# An antibody Fv against TreT, side chain by side chain

Let's begin with a tyrosine. It sits in a helix of our target, TreT, and the starting antibody gathers VL loops and framework around it.

Here is the target: MKNTVKEMANGNTKLERLLVLAIEEAVMTELTEYDALDKYNHLEQQLLNNETLTQAERKPSNIDYSTYEGATLAQDKAEHFTNVILNHMNKEQFEQMIMDIETLEFNAEQMLF

And here is the starting Fv: VH: QVQLQESGPGLVKPSQTLSLTCSFSGFPNLSSRTAFGWIRQPSGKGLEWLAYIRLSGFTVYNPSLKSRLTISKDTSKNQVSLKITSVTAADTAVYFCARDELRVFAYWGQGTLVTVSS VL: DIQMTQSTSSLSASVGDRVTITCRASQRISNKLAWYQQKPGKAVKLLIYYADMLQSGVPSRFSGSGSGTDYTLTISSLQQEDFATYFCQQYYVIPLTFGQGTKLEIK

Predicted complex (target, then binder):
Amino acid sequence: MKNTVKEMANGNTKLERLLVLAIEEAVMTELTEYDALDKYNHLEQQLLNNETLTQAERKPSNIDYSTYEGATLAQDKAEHFTNVILNHMNKEQFEQMIMDIETLEFNAEQMLF
Amino acid sequence: QVQLQESGPGLVKPSQTLSLTCSFSGFPNLSSRTAFGWIRQPSGKGLEWLAYIRLSGFTVYNPSLKSRLTISKDTSKNQVSLKITSVTAADTAVYFCARDELRVFAYWGQGTLVTVSS
Amino acid sequence: DIQMTQSTSSLSASVGDRVTITCRASQRISNKLAWYQQKPGKAVKLLIYYADMLQSGVPSRFSGSGSGTDYTLTISSLQQEDFATYFCQQYYVIPLTFGQGTKLEIK
């Protein structure tokens, strides 16, 4: 996804940063509001092992994201999983597992307004 | 043109329920992540966040007020509503509706004054 | 709850001055910080998010900086329209909390 984000930004460094922030905030929202930690742990394992990606939201994390400690963990995980997405996920995998590229662009542009 | 407009009763008696409505318009493509929140400002005081609701229906409340608050949406009317039960003089404030994108309030209404008085 | 402290409640300055407004969080907030401008009788405006990202339509004389617990809003050359009250807000953890505000007044 790193090269895809650069191509979408087309030399606009602010837009490039906003695209990365939009990915991170989407991950953060899924972690804190949808309890998606197990999903992202499974996705990382599949990417690093060159496995076929499958949907695997299987169990609750038991993390209270309303506490400072839970929020800190979610922030650290969102940063980590964003790096995994950027470095190990291609465009087709991103659209399969995360969101359409058009949605990512829209979310980044909403942060511009 | 993007607009948010608060509507409220102006005056509410103590112990009653305060009901507020936010009408939103001019937003092009809304998503299930799009959220609307309520913030209030008592006279001469700072801002206090009350709640937000996502268009998916997910709600988040200020824990200090949660027992008295209900936030809801009506997407067919482009409206978000807030109810505050058992009001006192401490609930007298200007009430703002704001669009919340990722917990950041990018667009605000002008606010509506609600006075709680006998 | 994370308390947001703006140690200066009122600040006097002249047009053309460089102005710095500070905000301190009671705990680290990982740059999940926004700055807002409030003028009497007008809607609140978002200026800065993620500590240093300028909102669209906000003049480039506004900038944000900081990390950890200490954050600043800077106006590089103050204009007549910049006299207002400025609030910081953290969005790291619920409840979302605001600073008490810094009123920027004409000297």
């Amino acid at each position: 996804m790193k090269n895809t984000v650069k191509e979408m930004a087309n030399g606009n460094t602010k837009l490039e940063r906003l695209l990365v922030l939009a990915i991170e905030e989407a991950v953060m929202t899924e972690l804190t509001e949808y309890d998606a930690l197990d999903k992202y742990n499974h996705l990382e394992q599949q990417l690093l092992n060159n496995e076929t990606l499958t949907q695997a939201e299987r169990k609750p994390s038991n993390i209270d994201y309303s506490t400072y400690e839970g929020a800190t963990l979610a922030q650290d995980k969102a940063e980590h999983f964003t790096n995994v997405i950027l470095n190990h996920m291609n465009k087709e995998q991103f659209e399969q597992m995360i969101m359409d590229i058009e949605t990512l662009e829209f979310n980044a542009e909403q942060m511009l307004f | 043109q993007v607009q948010l407009q608060e509507s409220g009763p102006g005056l509410v008696k103590p112990s009653q329920t305060l009901s507020l409505t936010c009408s939103f318009s001019g937003f092009p493509n809304l998503s299930s992540r799009t959220a609307f929140g309520w913030i209030r400002q008592p006279s001469g005081k700072g801002l206090e966040w009350l709640a937000y609701i996502r268009l998916s229906g997910f709600t988040v409340y200020n824990p200090s007020l949660k027992s008295r608050l209900t936030i809801s949406k009506d997407t067919s009317k482009n409206q978000v509503s807030l109810k505050i039960t058992s009001v006192t003089a401490a609930d007298t404030a200007v009430y703002f509706c704001a669009r919340d994108e990722l917990r950041v309030f990018a667009y605000w209404g002008q606010g509506t004054l609600v006075t709680v008085s006998s | 709850d994370i308390q947001m402290t703006q140690s200066t409640s009122s600040l006097s300055a002249s047009v053309g001055d460089r102005v710095t407004i500070t905000c301190r969080a009671s705990q680290r907030i990982s740059n999940k910080l926004a700055w807002y401008q409030q003028k009497p009788g007008k809607a609140v405006k978002l200026l800065i998010y993620y500590a240093d990202m300028l909102q669209s339509g906000v003049p480039s004389r506004f900038s944000g900086s900081g990390s950890g617990t200490d954050y600043t809003l800077t106006i590089s050359s103050l204009q007549q329209e910049d006299f207002a009250t400025y609030f910081c807000q953290q969005y790291y953890v619920i409840p979302l909390t605001f600073g008490q505000g810094t009123k920027l007044e004409i000297k």

That tyrosine is Tyr68. Numbering runs sequentially along each chain; antibody residues are labelled VH or VL, and the rest belong to TreT. Every complex we discuss is a model, and every outcome a prediction drawn from it. We compare each mutant with the incumbent, the best design so far.

## Mutant 1

If we put serine in place of VH Asn29, the starting design is predicted to be outperformed. Both side chains rest against Phe106 from CDR-H1. Elsewhere, VH Arg103 and the VL Tyr91 backbone pick up Tyr65, and VL Val93 reaches Thr67, but nothing local explains the gain. We carry the serine forward.

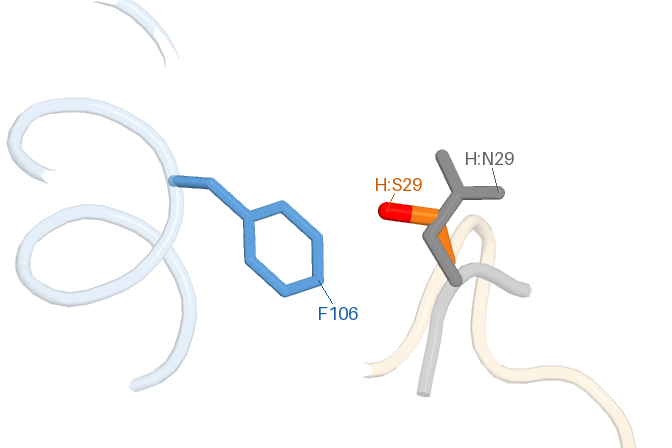
Serine (orange) in place of VH Asn29 (gray), beside the target's Phe106 (blue). In every panel, a dashed line is a polar contact in that particular model; the text follows the consensus of the predictions, so the two can differ.

## Mutant 2

Swapping in phenylalanine in place of VL Tyr50 and valine in place of VL Ile94 is expected to leave a weaker binder. In CDR-L2, either ring lies against Leu21. In CDR-L3, isoleucine packs against Tyr65 and Ser66, with a backbone hydrogen bond to Tyr65, whereas the shorter valine only grazes Ser66. VH Tyr52 also loses its hydrogen bond to Glu33. We might suspect the valine, but neither replacement is tested alone.

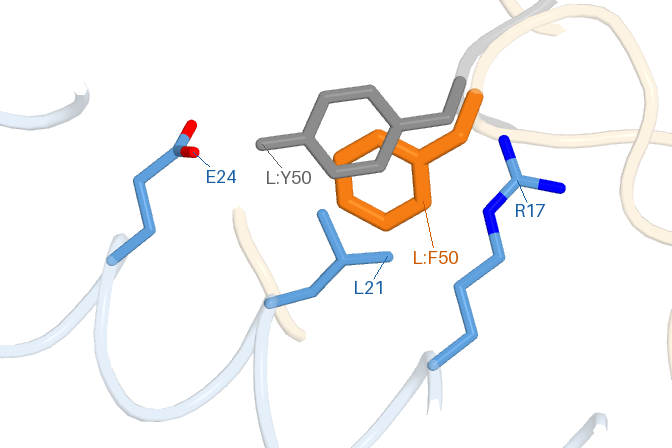
Phenylalanine in place of VL Tyr50, with Arg17, Leu21 and Glu24.

## Mutant 3

When introduced into CDR-H3, tyrosine in place of VH Val104 greatly impairs predicted binding. Either residue merely brushes Met111, while VH Arg103 and VL Tyr91 let go of Tyr65, and VL Val93 leaves Ser66. Perhaps the ring crowds the loop; the contacts alone don't explain so large a drop.

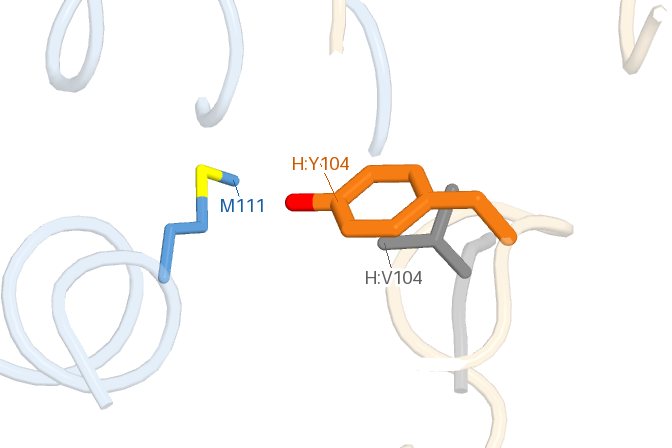
Tyrosine in place of VH Val104, with Met111.

## Mutant 4

The variant with phenylalanine in place of VL Tyr92 and tyrosine in place of VL Leu96 is predicted to bind more tightly than the incumbent. Both sit in CDR-L3. Phenylalanine keeps the packing against Tyr68, Ala71, Thr72 and Gln75, although hydrogen bonds to the last two disappear. VL Leu96 skims Tyr65, and its successor has no lasting target contact.

Elsewhere, VH Arg33 gains Ala26, VL Ser30 gains Gln75, and VL Val93 trades Ser66 for Tyr68, while other Tyr65 contacts fall away. We cannot divide the credit, and both replacements join the incumbent.

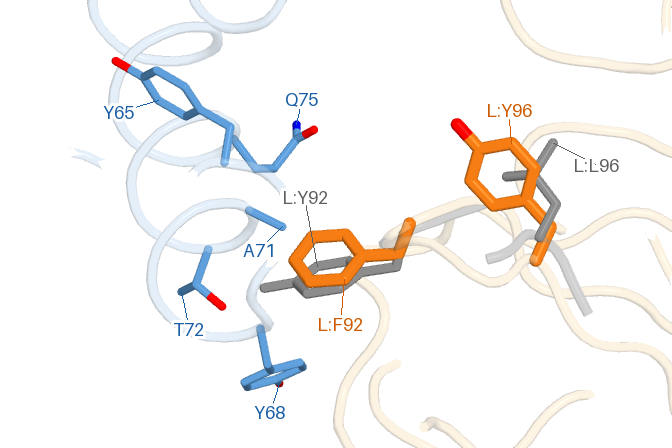
Phenylalanine in place of VL Tyr92 and tyrosine in place of VL Leu96, with Tyr65, Tyr68, Ala71, Thr72 and Gln75.

## Mutant 5

If we put serine in place of VH Pro28 and tyrosine in place of VH Phe58, we expect the incumbent to be roughly matched. Serine loosens proline's contact with Phe106, and either CDR-H2 ring leans on Glu33. VH Arg33 leaves Ala26. As with any tie, we keep the incumbent.

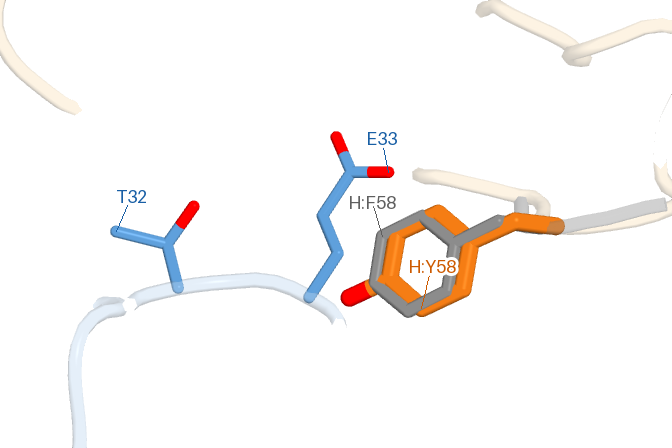
Tyrosine in place of VH Phe58, with Thr32 and Glu33.

## Mutant 6

Methionine in place of VH Arg103 leaves an about equally good binder in the model. This CDR-H3 arginine forms salt bridges with Glu25 and Glu33 and a hydrogen bond to Thr29. Methionine keeps only the packing against Glu25, so those polar bonds may barely repay the cost of shedding water.

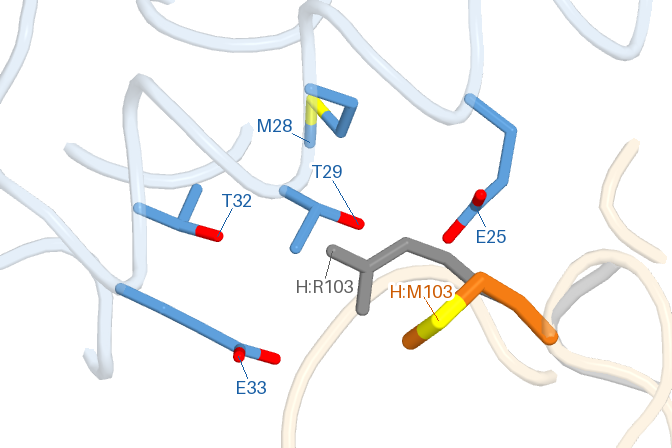
Methionine in place of VH Arg103, with Glu25, Thr29 and Glu33.

## Mutant 7

Introduced together, methionine in place of VH Ser29 and aspartate in place of VH Arg103 have little effect on predicted binding. Methionine settles against Phe106, which the incumbent's serine now only grazes. Aspartate gives up the salt bridges and brings a like charge beside Glu25, while VH Tyr107 gains a hydrogen bond to the Phe113 backbone. Gains and losses may cancel.

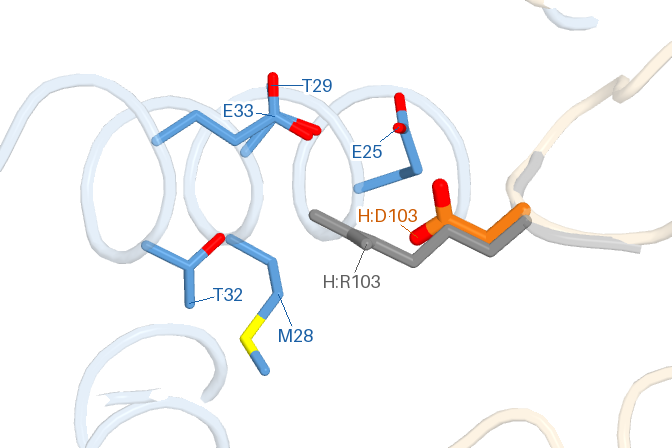
Aspartate in place of VH Arg103, with Glu25, Thr29 and Glu33.

## Mutant 8

The variant with aspartate in place of VH Arg54 is expected to bind less tightly than the incumbent. From CDR-H2, arginine lies against Glu33 and forms a salt bridge with it. Aspartate sets negative charge against negative charge. It gains a hydrogen bond to Tyr34, as does VH Ser56, but that apparently cannot offset the reversal.

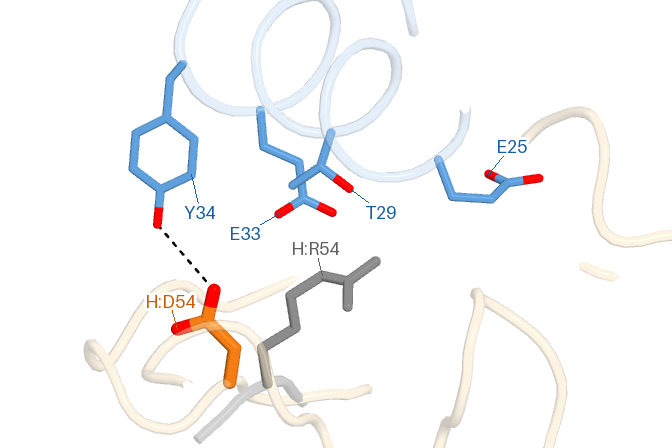
Aspartate in place of VH Arg54, with Glu25, Thr29, Glu33 and Tyr34.

## Mutant 9

If alanine goes in place of VL Phe92, the incumbent is predicted to be the better binder by far. The ring spans Tyr68, Ala71, Thr72 and Gln75, along one helix face, whereas a methyl group scarcely reaches Ala71 and Gln75. The VL Arg28 backbone also loses its hydrogen bond to Tyr68. With only one replacement made, we can infer that the ring's broad packing matters.

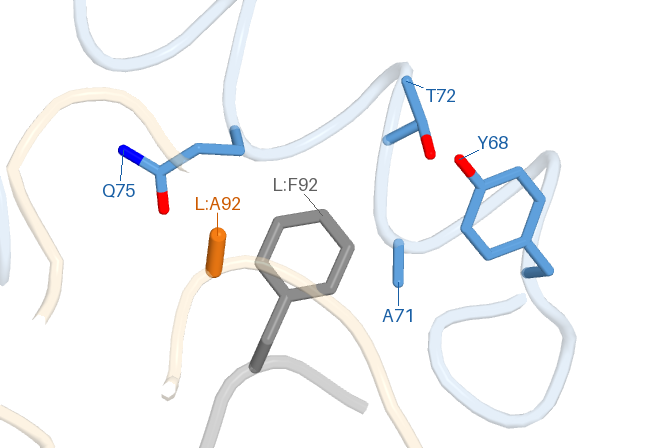
Alanine in place of VL Phe92, with Tyr68, Ala71, Thr72 and Gln75.

## Mutant 10

Swapping in phenylalanine in place of VH Ser29 and methionine in place of VH Arg103 leaves modelled binding about as good. The ring makes fuller contact with Phe106, and methionine again stays against Glu25 without arginine's polar bonds. Since that methionine also ties alone, the ring seems to add little.

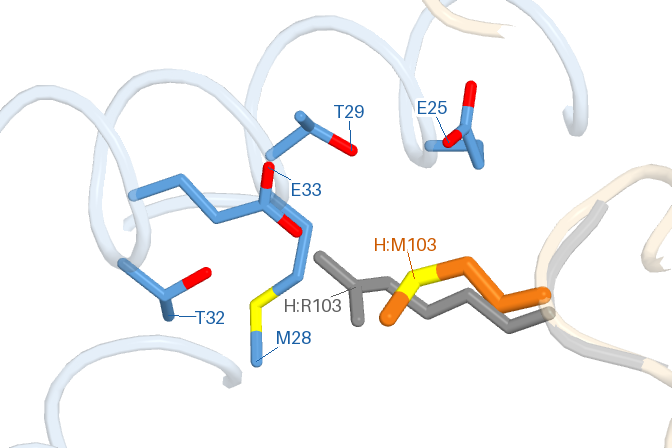
Methionine in place of VH Arg103, with Glu25, Met28, Thr29, Thr32 and Glu33.

## Mutant 11

When introduced into CDR-H2, lysine in place of VH Phe58 makes no clear difference to predicted binding. Lysine preserves the contact with Glu33, adds a hydrogen bond to its backbone and reaches Tyr34. But the antibody shifts on the target, and packing is lost elsewhere, including that of VH Arg54 on Glu33. It looks like an even exchange.

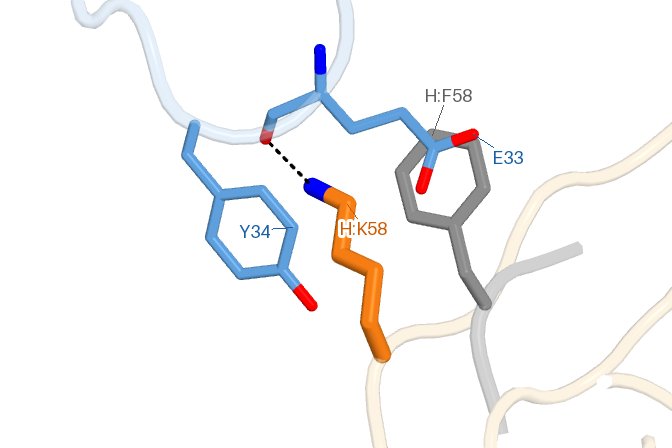
Lysine in place of VH Phe58, with Glu33 and Tyr34.

## Mutant 12

The variant with threonine in place of VH Ser29 is expected to bind about as well as the incumbent. With its extra methyl, threonine sits more fully against Phe106. However, VH Pro28 slips off that ring, and VH Arg103 loses its bridge to Glu33.

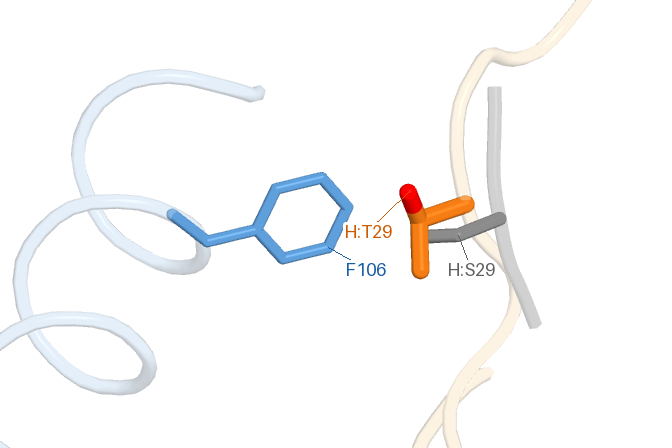
Threonine in place of VH Ser29, with Phe106.

## Mutant 13

If we put tryptophan in place of VL Gln55, the prediction is a near match for the incumbent. This CDR-L2 glutamine lightly touches Lys14 and Met111. Tryptophan rests against Met111, but VL Met53 comes away from Leu21, perhaps trading one hydrophobic contact for another.

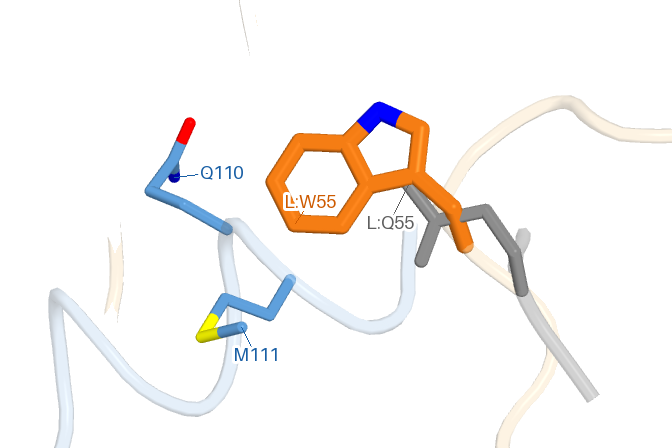
Tryptophan in place of VL Gln55, with Gln110 and Met111.

## Mutant 14

Swapping in aspartate in place of VL Ser56 and isoleucine in place of VL Val93 is predicted to leave a weaker binder. The CDR-L2 serine nestles against Leu112 and Phe113 and hydrogen-bonds to their backbone; aspartate retains only the Leu112 packing. In CDR-L3, isoleucine keeps Ala71 but exchanges Tyr68 for Ser66 and Thr67, and VL Ile94 loses Ser66. The missing hydrogen bonds are a plausible cause, though either replacement could be responsible.

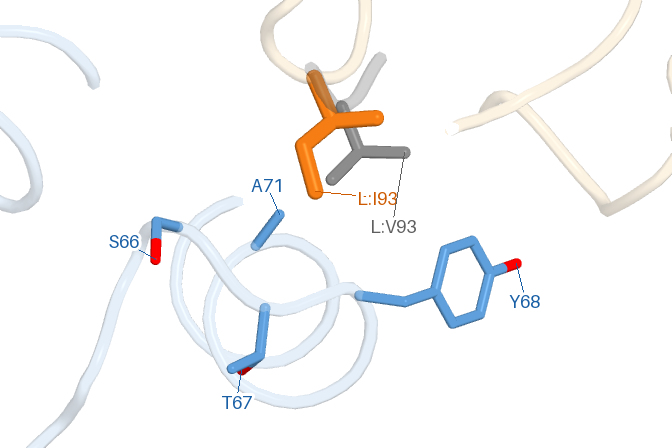
Isoleucine in place of VL Val93, with Ser66, Thr67, Tyr68 and Ala71.

## Mutant 15

Introduced together, glutamine in place of VH Arg103 and tryptophan in place of VL Ser56 hardly affect computed binding. Glutamine stays against Glu25 without the salt bridges. Tryptophan keeps both Leu112 and Phe113, along with the hydrogen bond to the Leu112 backbone. VH Tyr107 now bonds to the Phe113 backbone, possibly standing in for serine.

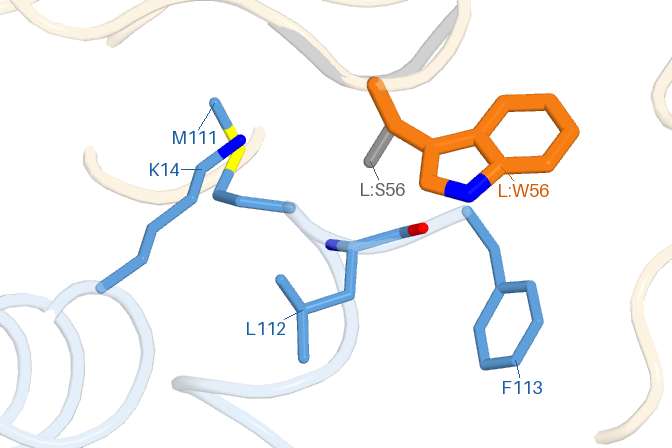
Tryptophan in place of VL Ser56, with Lys14, Met111, Leu112 and Phe113.

## Mutant 16

The variant with lysine in place of VL Ser30 is predicted to bind about as well as the incumbent. Both residues meet Gln75 from CDR-L1, and lysine adds a salt bridge to Asp76. Pinning down such a flexible side chain may cost what the bridge earns.

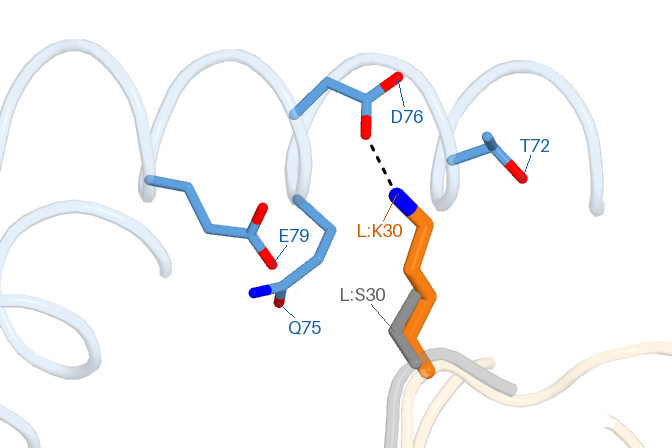
Lysine in place of VL Ser30, with Thr72, Gln75, Asp76 and Glu79.

## What TreT asks of a binder

Our best design is mutant 4, carrying VH Ser29, VL Phe92 and VL Tyr96, and its predicted binding is far better than the start's.

Here is its sequence: VH: QVQLQESGPGLVKPSQTLSLTCSFSGFPSLSSRTAFGWIRQPSGKGLEWLAYIRLSGFTVYNPSLKSRLTISKDTSKNQVSLKITSVTAADTAVYFCARDELRVFAYWGQGTLVTVSS VL: DIQMTQSTSSLSASVGDRVTITCRASQRISNKLAWYQQKPGKAVKLLIYYADMLQSGVPSRFSGSGSGTDYTLTISSLQQEDFATYFCQQYFVIPYTFGQGTKLEIK

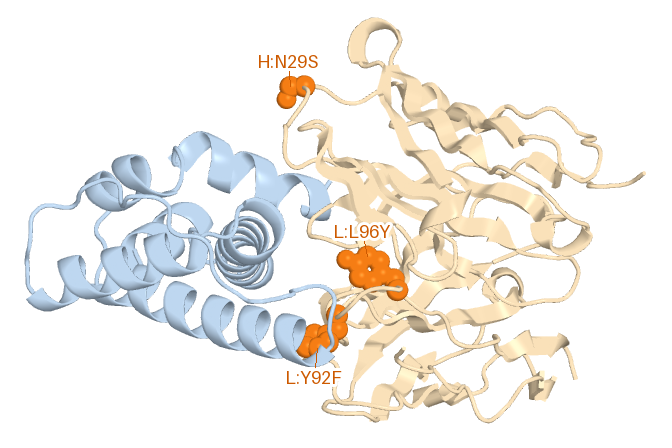
The whole final complex, with TreT pale blue, the Fv pale orange and side chains that differ from the start as orange spheres.

So we return to Tyr68. The predictions favor an aromatic ring at VL 92 lying along its helix, with no need for a hydroxyl. They favor arginine over an acid at VH 54, facing Glu33, and appear to favor a neutral hydrogen-bonding residue at VL 56, beside Leu112 and Phe113. VL Tyr49, VL Tyr50 and VL Met53 cover the hydrophobic patch around Leu18 and Leu21, though none is tested alone.

At VH 29, serine is preferred to asparagine, and larger residues bring no further gain. VH 103 tolerates varied side chains, all touching Glu25, so a salt bridge that looks valuable may be dispensable. The predictions steer us away from alanine at VL 92, tyrosine at VH 104 and aspartate at VH 54. More tentatively, because these replacements come in pairs, they favor leaving VL Tyr50, VL Val93 and VL Ile94 as they are and keeping aspartate out of VL 56.